The target is a KTSC domain-containing protein from Comamonadaceae.

Target sequence: MPVTTSAPAARTDEAELIVIAMKPVKSQQVASIGYDAGSKTLAVTFTRGPGTVYQYPGVDAKVHADFLAAESIGTFFGKHIKTRPFKKFAPPKAA

Starting minibinder sequence: SDEEEARALARELEALLERKRREGLPERLYRMGREVVRKARSPDGFYYLFIIIMIRDVAEAVEAA

Backbone model:
Amino acid sequence: MPVTTSAPAARTDEAELIVIAMKPVKSQQVASIGYDAGSKTLAVTFTRGPGTVYQYPGVDAKVHADFLAAESIGTFFGKHIKTRPFKKFAPPKAA
Amino acid sequence: SDEEEARALARELEALLERKRREGLPERLYRMGREVVRKARSPDGFYYLFIIIMIRDVAEAVEAA
């Protein structure tokens, strides 16, 4: 019955990871950004930590374009991306 | 505030790191945890909202190790 459950934090490894090409960006906090237009899924990684991949569904292509063009990628993320539902995934197998 | 949350999470992570260190935590994860704890105390241009995200991610990795 939990069809109306509000659960913003997703479990790792329990959802399909969407393979998304990542582009490095110039930011102190955000390491890379990727986008899959077919699924409207934005992917983000951060400059510190274990390399966890955050995937945000339902992100329109315009939002992704604005994110990449933002004067401050970090500020844009905090205002427009962070509050969205997401799933996070363990980093890919690191050497 | 994000500052207060980041500092609280950093204290929790620091305690977890020291406990897991005695249980054989890999040095890479220990150093990674120490770095994000340090950022919570001296952000050096990092926004606290990202420090919070990074601390939670490291804590999960450390707990699972």
């Amino acid at each position: 019955m939990p069809v109306t459950t509000s659960a913003p934090a997703a479990r790792t490894d329990e959802a399909e990871l969407i393979v998304i090409a990542m582009k490095p960006v110039k930011s102190q906090q955000v390491a890379s950004i990727g986008y899959d237009a077919g699924s409207k899924t934005l992917a983000v990684t951060f400059t510190r930590g274990p390399g966890t991949v955050y995937q945000y569904p339902g992100v329109d292509a315009k939002v992704h374009a604005d994110f990449l063009a933002a004067e401050s990628i970090g500020t844009f993320f905090g205002k427009h991306i962070k509050t969205r539902p997401f799933k996070k995934f363990a980093p890919p197998k690191a050497a | 505030s994000d500052e207060e949350e980041a500092r609280a999470l950093a204290r929790e992570l620091e305690a977890l790191l020291e406990r897991k260190r005695r249980e054989g935590l890999p040095e890479r994860l220990y150093r990674m945890g120490r770095e994000v704890v340090r950022k919570a105390r001296s952000p050096d241009g990092f926004y606290y909202l990202f420090i919070i995200i990074m601390i939670r991610d490291v804590a999960e990795a450390v707990e699972a190790a």

All structures and binding effects here are computed predictions that only experiments could confirm.

The first variant puts glycine in place of the binder's Asp44 and arginine in place of its Asp57. Asp44, in a loop, only grazes target Gln28. Asp57, on helix 3, rests against target Pro50, Thr52 and Tyr54, hydrogen-bonds to that tyrosine and forms a salt bridge with target Lys88. The variant shows greatly reduced predicted binding, so the starting design remains the current lead. No reliable bound structure emerges. Arginine plausibly turns the attraction to Lys88 into repulsion, though the glycine may also contribute.

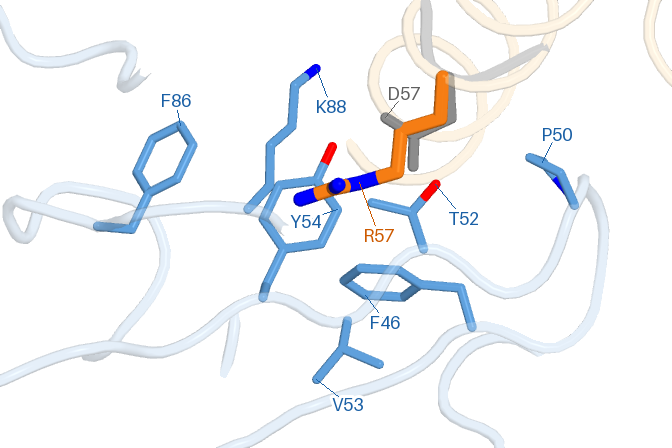
Arginine (orange) in place of Asp57 (gray), overlaid on the earlier design's pose, with target residues including Pro50, Thr52, Tyr54 and Lys88 in blue. Throughout, dashed lines are the polar contacts of just the one model drawn; some don't hold up in repeat predictions, and the text doesn't count them.

Next comes isoleucine in place of Phe50, whose ring reaches from helix 3 to target Gln29, Val30, Phe46, Gly74 and Phe77. This variant is predicted to bind far worse than the current lead and cannot be placed with confidence. The smaller, branched side chain probably leaves this largely nonpolar patch underfilled, at least with its present neighbours.

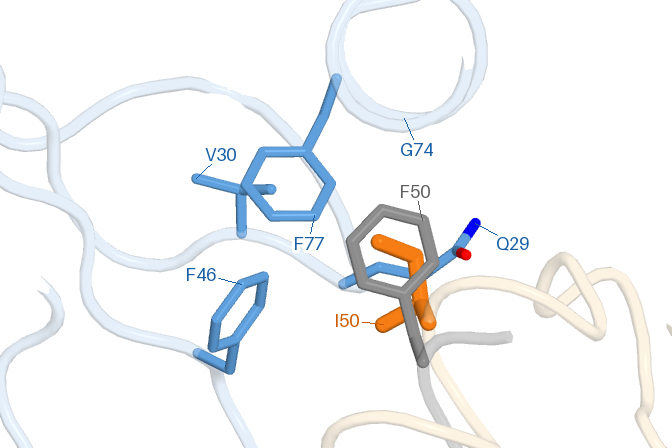
Isoleucine in place of Phe50, with target Gln29, Val30, Phe46, Gly74 and Phe77.

In the binder's loop, tyrosine in place of Phe46 is paired with aspartate in place of Tyr47. The original phenylalanine lies against target Gln28, Gln29 and Arg48, while Tyr47 covers target Gly74 and Thr75 and hydrogen-bonds to the latter. In this model, the pair appears to leave the binder much worse at binding. Its pose is uncertain. Trading a ring for a small charged group could cost packing, but either replacement may be responsible.

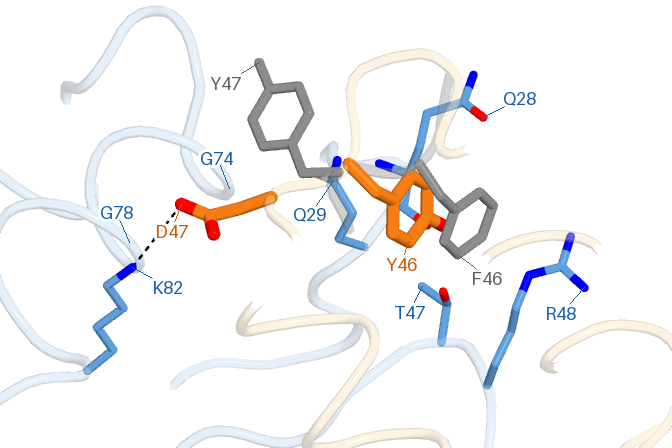
Tyrosine in place of binder Phe46 and aspartate in place of Tyr47, near target Gln28, Gln29, Thr47, Arg48 and Gly74.

Another variant has lysine in place of Met32 and glycine in place of Tyr47. Met32, on helix 2, touches target Gly49 and Pro50, and Tyr47 leans on the target's helix. Against the current lead, this combination likely loses on binding by a wide margin. No dependable pose results. Glycine removes the ring and loosens the loop, and lysine brings charge to a nonpolar contact, so both could hurt.

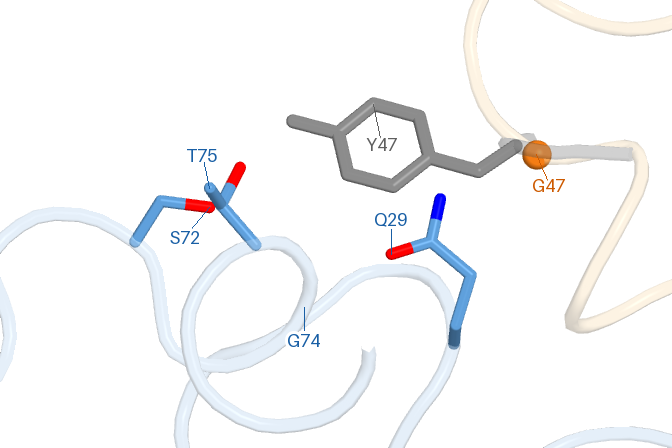
Glycine in place of Tyr47, overlaid on the earlier design's pose, with target Gln29, Ser72, Gly74 and Thr75.

Now consider lysine in place of Leu49, a helix 3 residue that meets target Phe77, Gly78 and Lys82. By the model's reckoning, this variant is a weaker binder than the current lead. Its contacts are unresolved, but a positive charge would seem ill suited to a spot between an aromatic ring and another lysine.

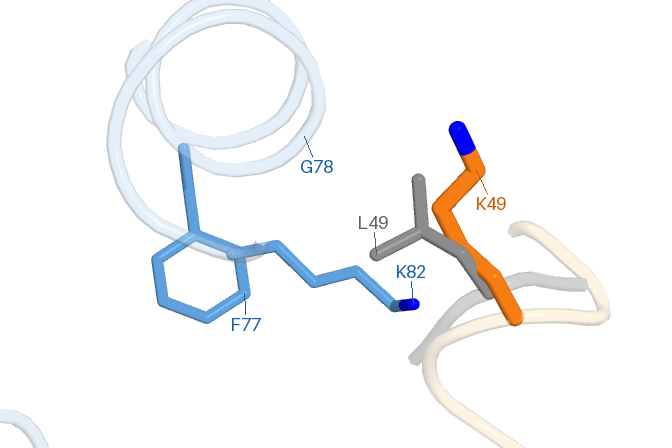
Lysine in place of Leu49, with target Phe77, Gly78 and Lys82.

Lysine in place of Leu49 is then combined with threonine in place of Asp57, the partner of target Tyr54 and Lys88. The variant shows sharply reduced computed binding relative to the current lead, with no trustworthy pose. The drop exceeds that for the lysine alone, suggesting that threonine adds a cost, perhaps because it cannot form the salt bridge.

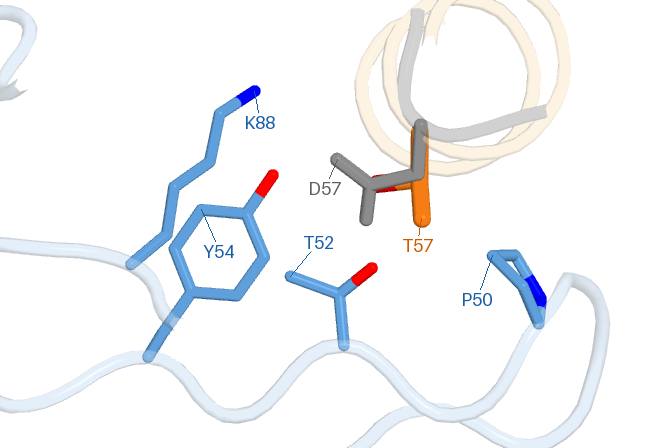
Threonine in place of Asp57, overlaid on the earlier design's pose, with target Pro50, Thr52, Tyr54 and Lys88.

The next variant carries phenylalanine in place of Leu49 and isoleucine in place of Phe50, neighbours that both touch target Phe77. It is predicted to bind better and becomes the current lead, carrying both replacements forward. Phe49 keeps the leucine's partners, while Ile50 reaches only target Gln29 and Phe46. Elsewhere, binder Tyr47 gains a backbone hydrogen bond to target Gln29, binder Val58 meets target Gly49, and binder Met54 loses touch with Gln29.

Since Ile50 alone is strongly unfavorable, Phe49 evidently changes the result. A ring at 49 may make up for the bulk lost next door, which shows why neighbouring positions should be judged together.

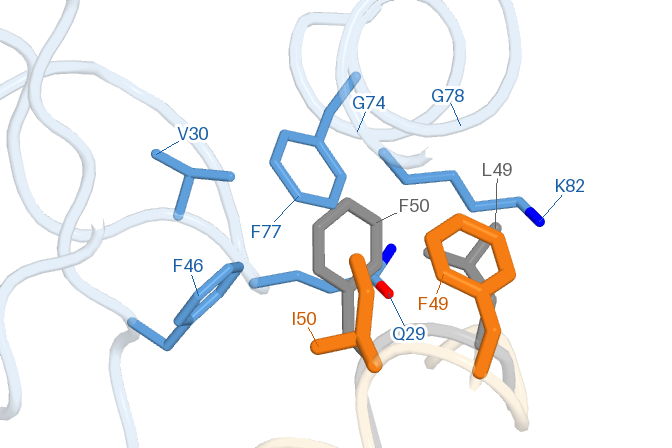
Phenylalanine in place of Leu49 and isoleucine in place of Phe50, near target Gln29, Phe46, Phe77, Gly78 and Lys82.

Back in the loop, serine in place of Asp44 accompanies phenylalanine in place of Tyr47. Asp44 skims target Gln28, and Tyr47 still hydrogen-bonds to target Thr75. In this model, the replacements appear to leave the binder better at binding, and both join the current lead. Ser44 remains peripheral. Phe47 gives up the bond to Thr75 but keeps its packing against target Gly74 and Thr75 and its backbone bond to target Gln29. The hydroxyl thus seems dispensable, although the contacts do not explain the gain or show which replacement supplies it.

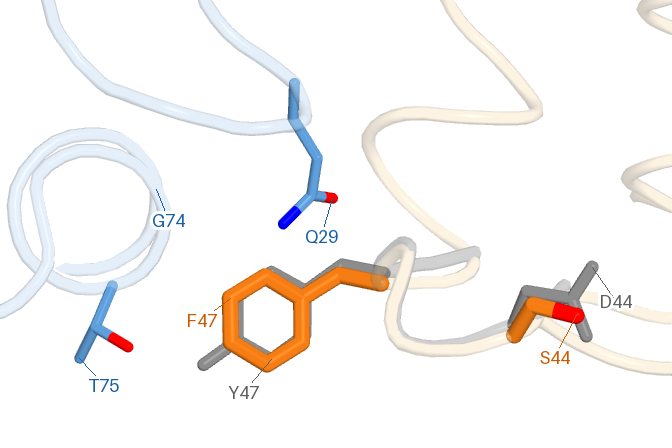
Phenylalanine in place of Tyr47 and serine in place of Asp44, with target Gln29, Gly74 and Thr75.

Tyrosine in place of binder Phe46 now comes with histidine in place of Glu60. The phenylalanine sits against target Gln28, Gln29 and Arg48, and Glu60, on helix 3, forms a salt bridge with target Lys88. Against the current lead, the pair likely loses heavily on binding. No clear pose is found. A mostly neutral histidine would give up the charge pairing, but the tyrosine may matter too.

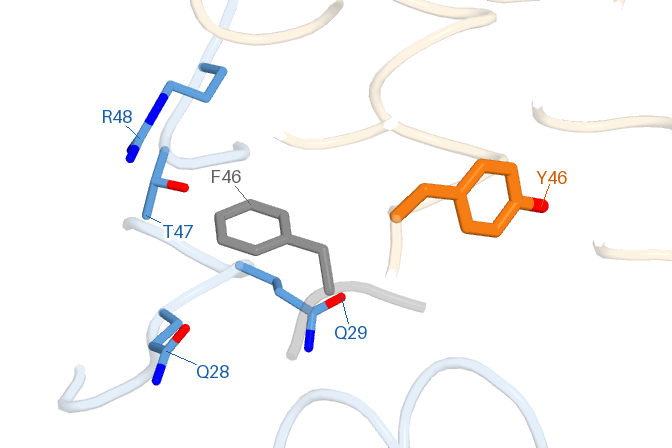
Tyrosine in place of binder Phe46, overlaid on the earlier design's pose, with target Gln28, Gln29, Thr47 and Arg48.

On helix 2, leucine goes in place of Lys39, which lies close to target Arg48. By the model's reckoning, this variant is a stronger binder, and it takes over as the current lead. Leu39 hardly reaches the arginine, so the benefit probably comes from removing repulsion between positive charges. The binder also gains a backbone hydrogen bond from Ser44 to target Gln28, while its Phe47 settles against target Gln29 and its Ile50 against target Phe77.

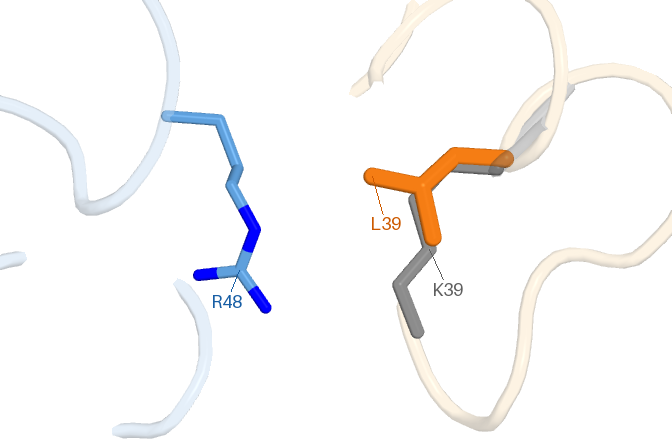
Leucine in place of Lys39, with target Arg48.

The following variant combines lysine in place of Met32 with tyrosine in place of binder Phe46. The methionine rests on target Gly49 and Pro50, and the phenylalanine on target Gln28, Gln29 and Arg48. The variant shows much lower predicted binding than the current lead. Lys32 exchanges the methionine's packing for a hydrogen bond to the Gly49 backbone. Tyr46 keeps the ring contacts and adds hydrogen bonds to target Thr47, Arg48 and the Gln28 backbone. These bonds may fail to repay the cost of stripping water from polar groups, though neither replacement can be singled out.

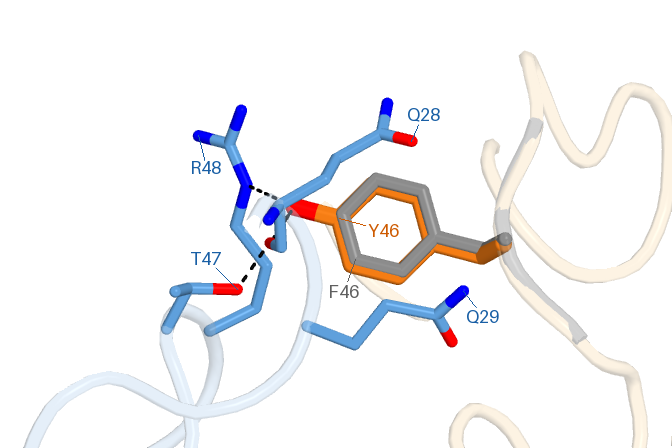
Tyrosine in place of binder Phe46, with target Gln28, Gln29, Thr47 and Arg48.

Next are serine in place of Val36 and tyrosine in place of Ile53. Val36, on helix 2, just brushes target Arg48, whereas Ile53, on helix 3, nestles among target Phe46, Tyr54 and Phe77. The variant is expected to bind far worse than the current lead. Ser36 makes no lasting contact, and Tyr53 meets the same aromatic residues as before. Binder Ile50, Met54 and Ala61 lose contact with target Phe77, Phe46 and Pro50, respectively, although Met54 picks up target Gly49 and binder Asp57 bonds to target Thr52. The larger ring may wedge helix 3 out of position, but an effect of the serine cannot be excluded.

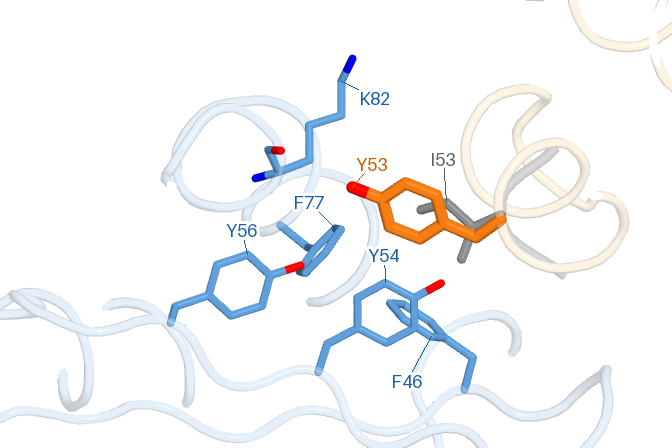
Tyrosine in place of Ile53, with target Phe46, Tyr54, Tyr56, Phe77 and Lys82.

Consider phenylalanine in place of Leu39, which has only glancing contact with target Arg48. In this model, the replacement appears to leave the binder much worse at binding than the current lead. The new ring lies against Arg48, but binder Phe46 loses that arginine and binder Ser44 loses its backbone bond to target Gln28. Extra bulk here seems to compete with the loop's contacts.

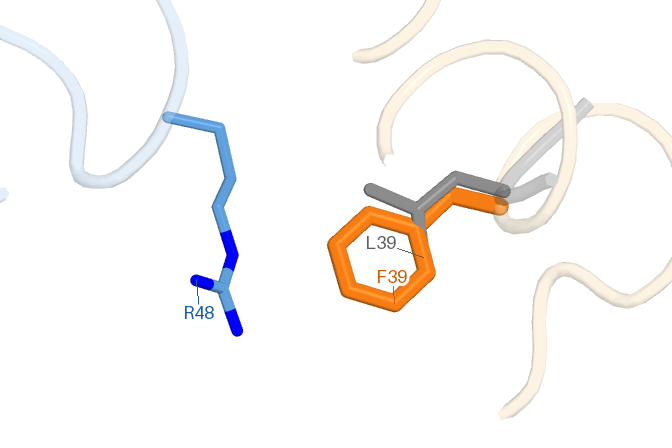
Phenylalanine in place of Leu39, with target Arg48.

Arginine in place of Met32, together with tyrosine in place of binder Phe46, alters the residues lying along target Arg48, Gly49 and Pro50. Against the current lead, this variant likely loses a great deal of binding. Its position on the target is unresolved. Added polarity at these packing sites is again a possible cause, with each replacement's share unknown.

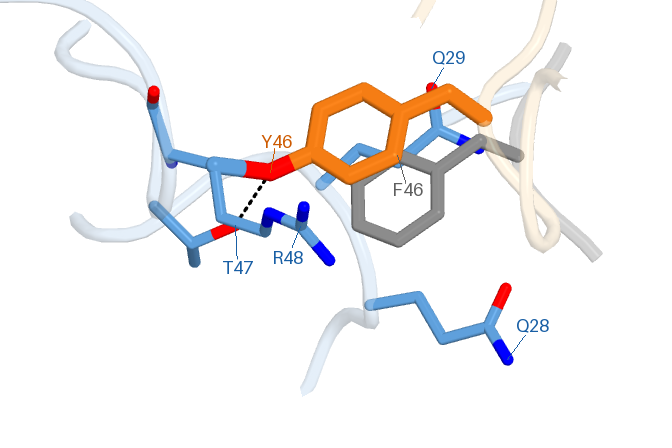
Tyrosine in place of binder Phe46, shown beside target Gln28, Gln29, Thr47 and Arg48.

Another variant has serine in place of Phe47, the loop residue spanning target Gln29, Gly74 and Thr75. By the model's reckoning, it is a weaker binder than the current lead. Ser47 keeps the backbone bond to Gln29 and adds a further hydrogen bond to it, but the ring's packing disappears. Binder Ser44 and Gly45 lose their backbone bonds to the target, and binder Phe49 leaves target Gly78. The ring probably helps seat the whole loop.

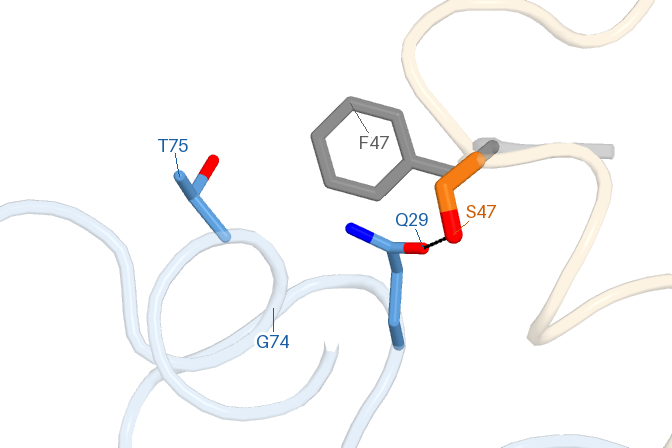
Serine in place of Phe47, with target Gln29, Gly74 and Thr75.

On helix 3, tyrosine in place of Phe49 is paired with asparagine in place of Ile50. Phe49 contacts target Phe77, Gly78 and Lys82, and Ile50 contacts target Gln29, Phe46 and Phe77. The variant shows greatly reduced modelled binding compared with the current lead. Tyr49 no longer reaches Gly78, and Asn50 trades its packing for a hydrogen bond to Gln29. Lost nonpolar contact is the likely cause, and both replacements may contribute.

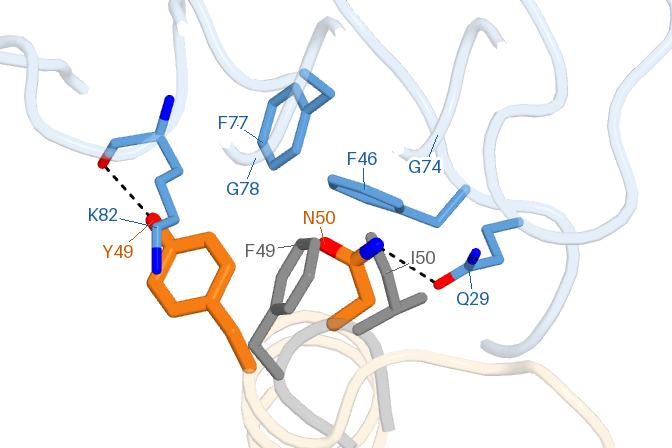
Tyrosine in place of Phe49 and asparagine in place of Ile50, near target Gln29, Phe46, Phe77, Gly78 and Lys82.

The best design overall carries Leu39, Ser44, Phe47, Phe49 and Ile50. It is predicted to bind far better than the starting design, and its interface is modelled with confidence.

Final sequence: SDEEEARALARELEALLERKRREGLPERLYRMGREVVRLARSPSGFFYFIIIIMIRDVAEAVEAA

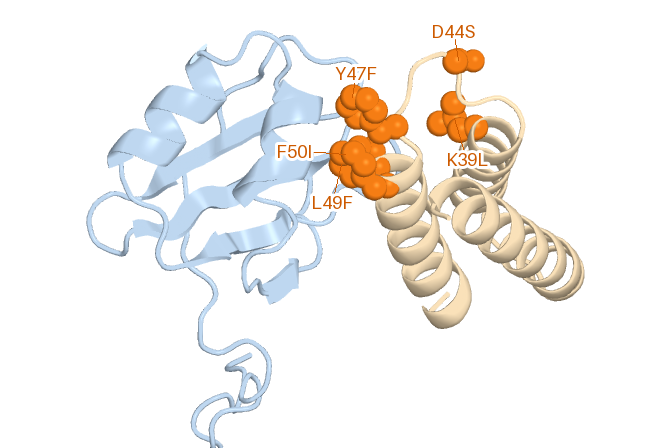
The final complex, with the target in pale blue, the binder in pale orange and the side chains that differ from the start as orange spheres.

The predictions favor a binder whose helix 3 presents a nonpolar face to the patch around target Phe46, Tyr54 and Phe77, using Phe49, Ile50, Ile53 and Met54. Isoleucine at 50 is favored beside phenylalanine at 49, but not beside leucine. Farther along, they favor acidic side chains at binder positions 57 and 60 to pair with target Lys88, with Asp57 also bonding to target Tyr54.

In the binder's loop, the favored arrangement has phenylalanines at 46 and 47, with backbone hydrogen bonds from Ser44, Gly45 and Phe47 to target Gln28 and Gln29. On helix 2, it has Met32 against target Gly49 and Pro50, Glu35 paired with target Arg48, and a neutral, medium-sized leucine at 39.

The predictions disfavor lysine at binder positions 39 and 49, phenylalanine at 39, and loss of the ring at 47. Tyrosine at 46, 49 or 53, asparagine at 50, positive charge at 32 and loss of the acid at 57 or 60 also look unfavorable, though that evidence comes only from paired replacements. Across these variants, preserving close nonpolar packing tends to serve predicted binding better than adding side-chain hydrogen bonds.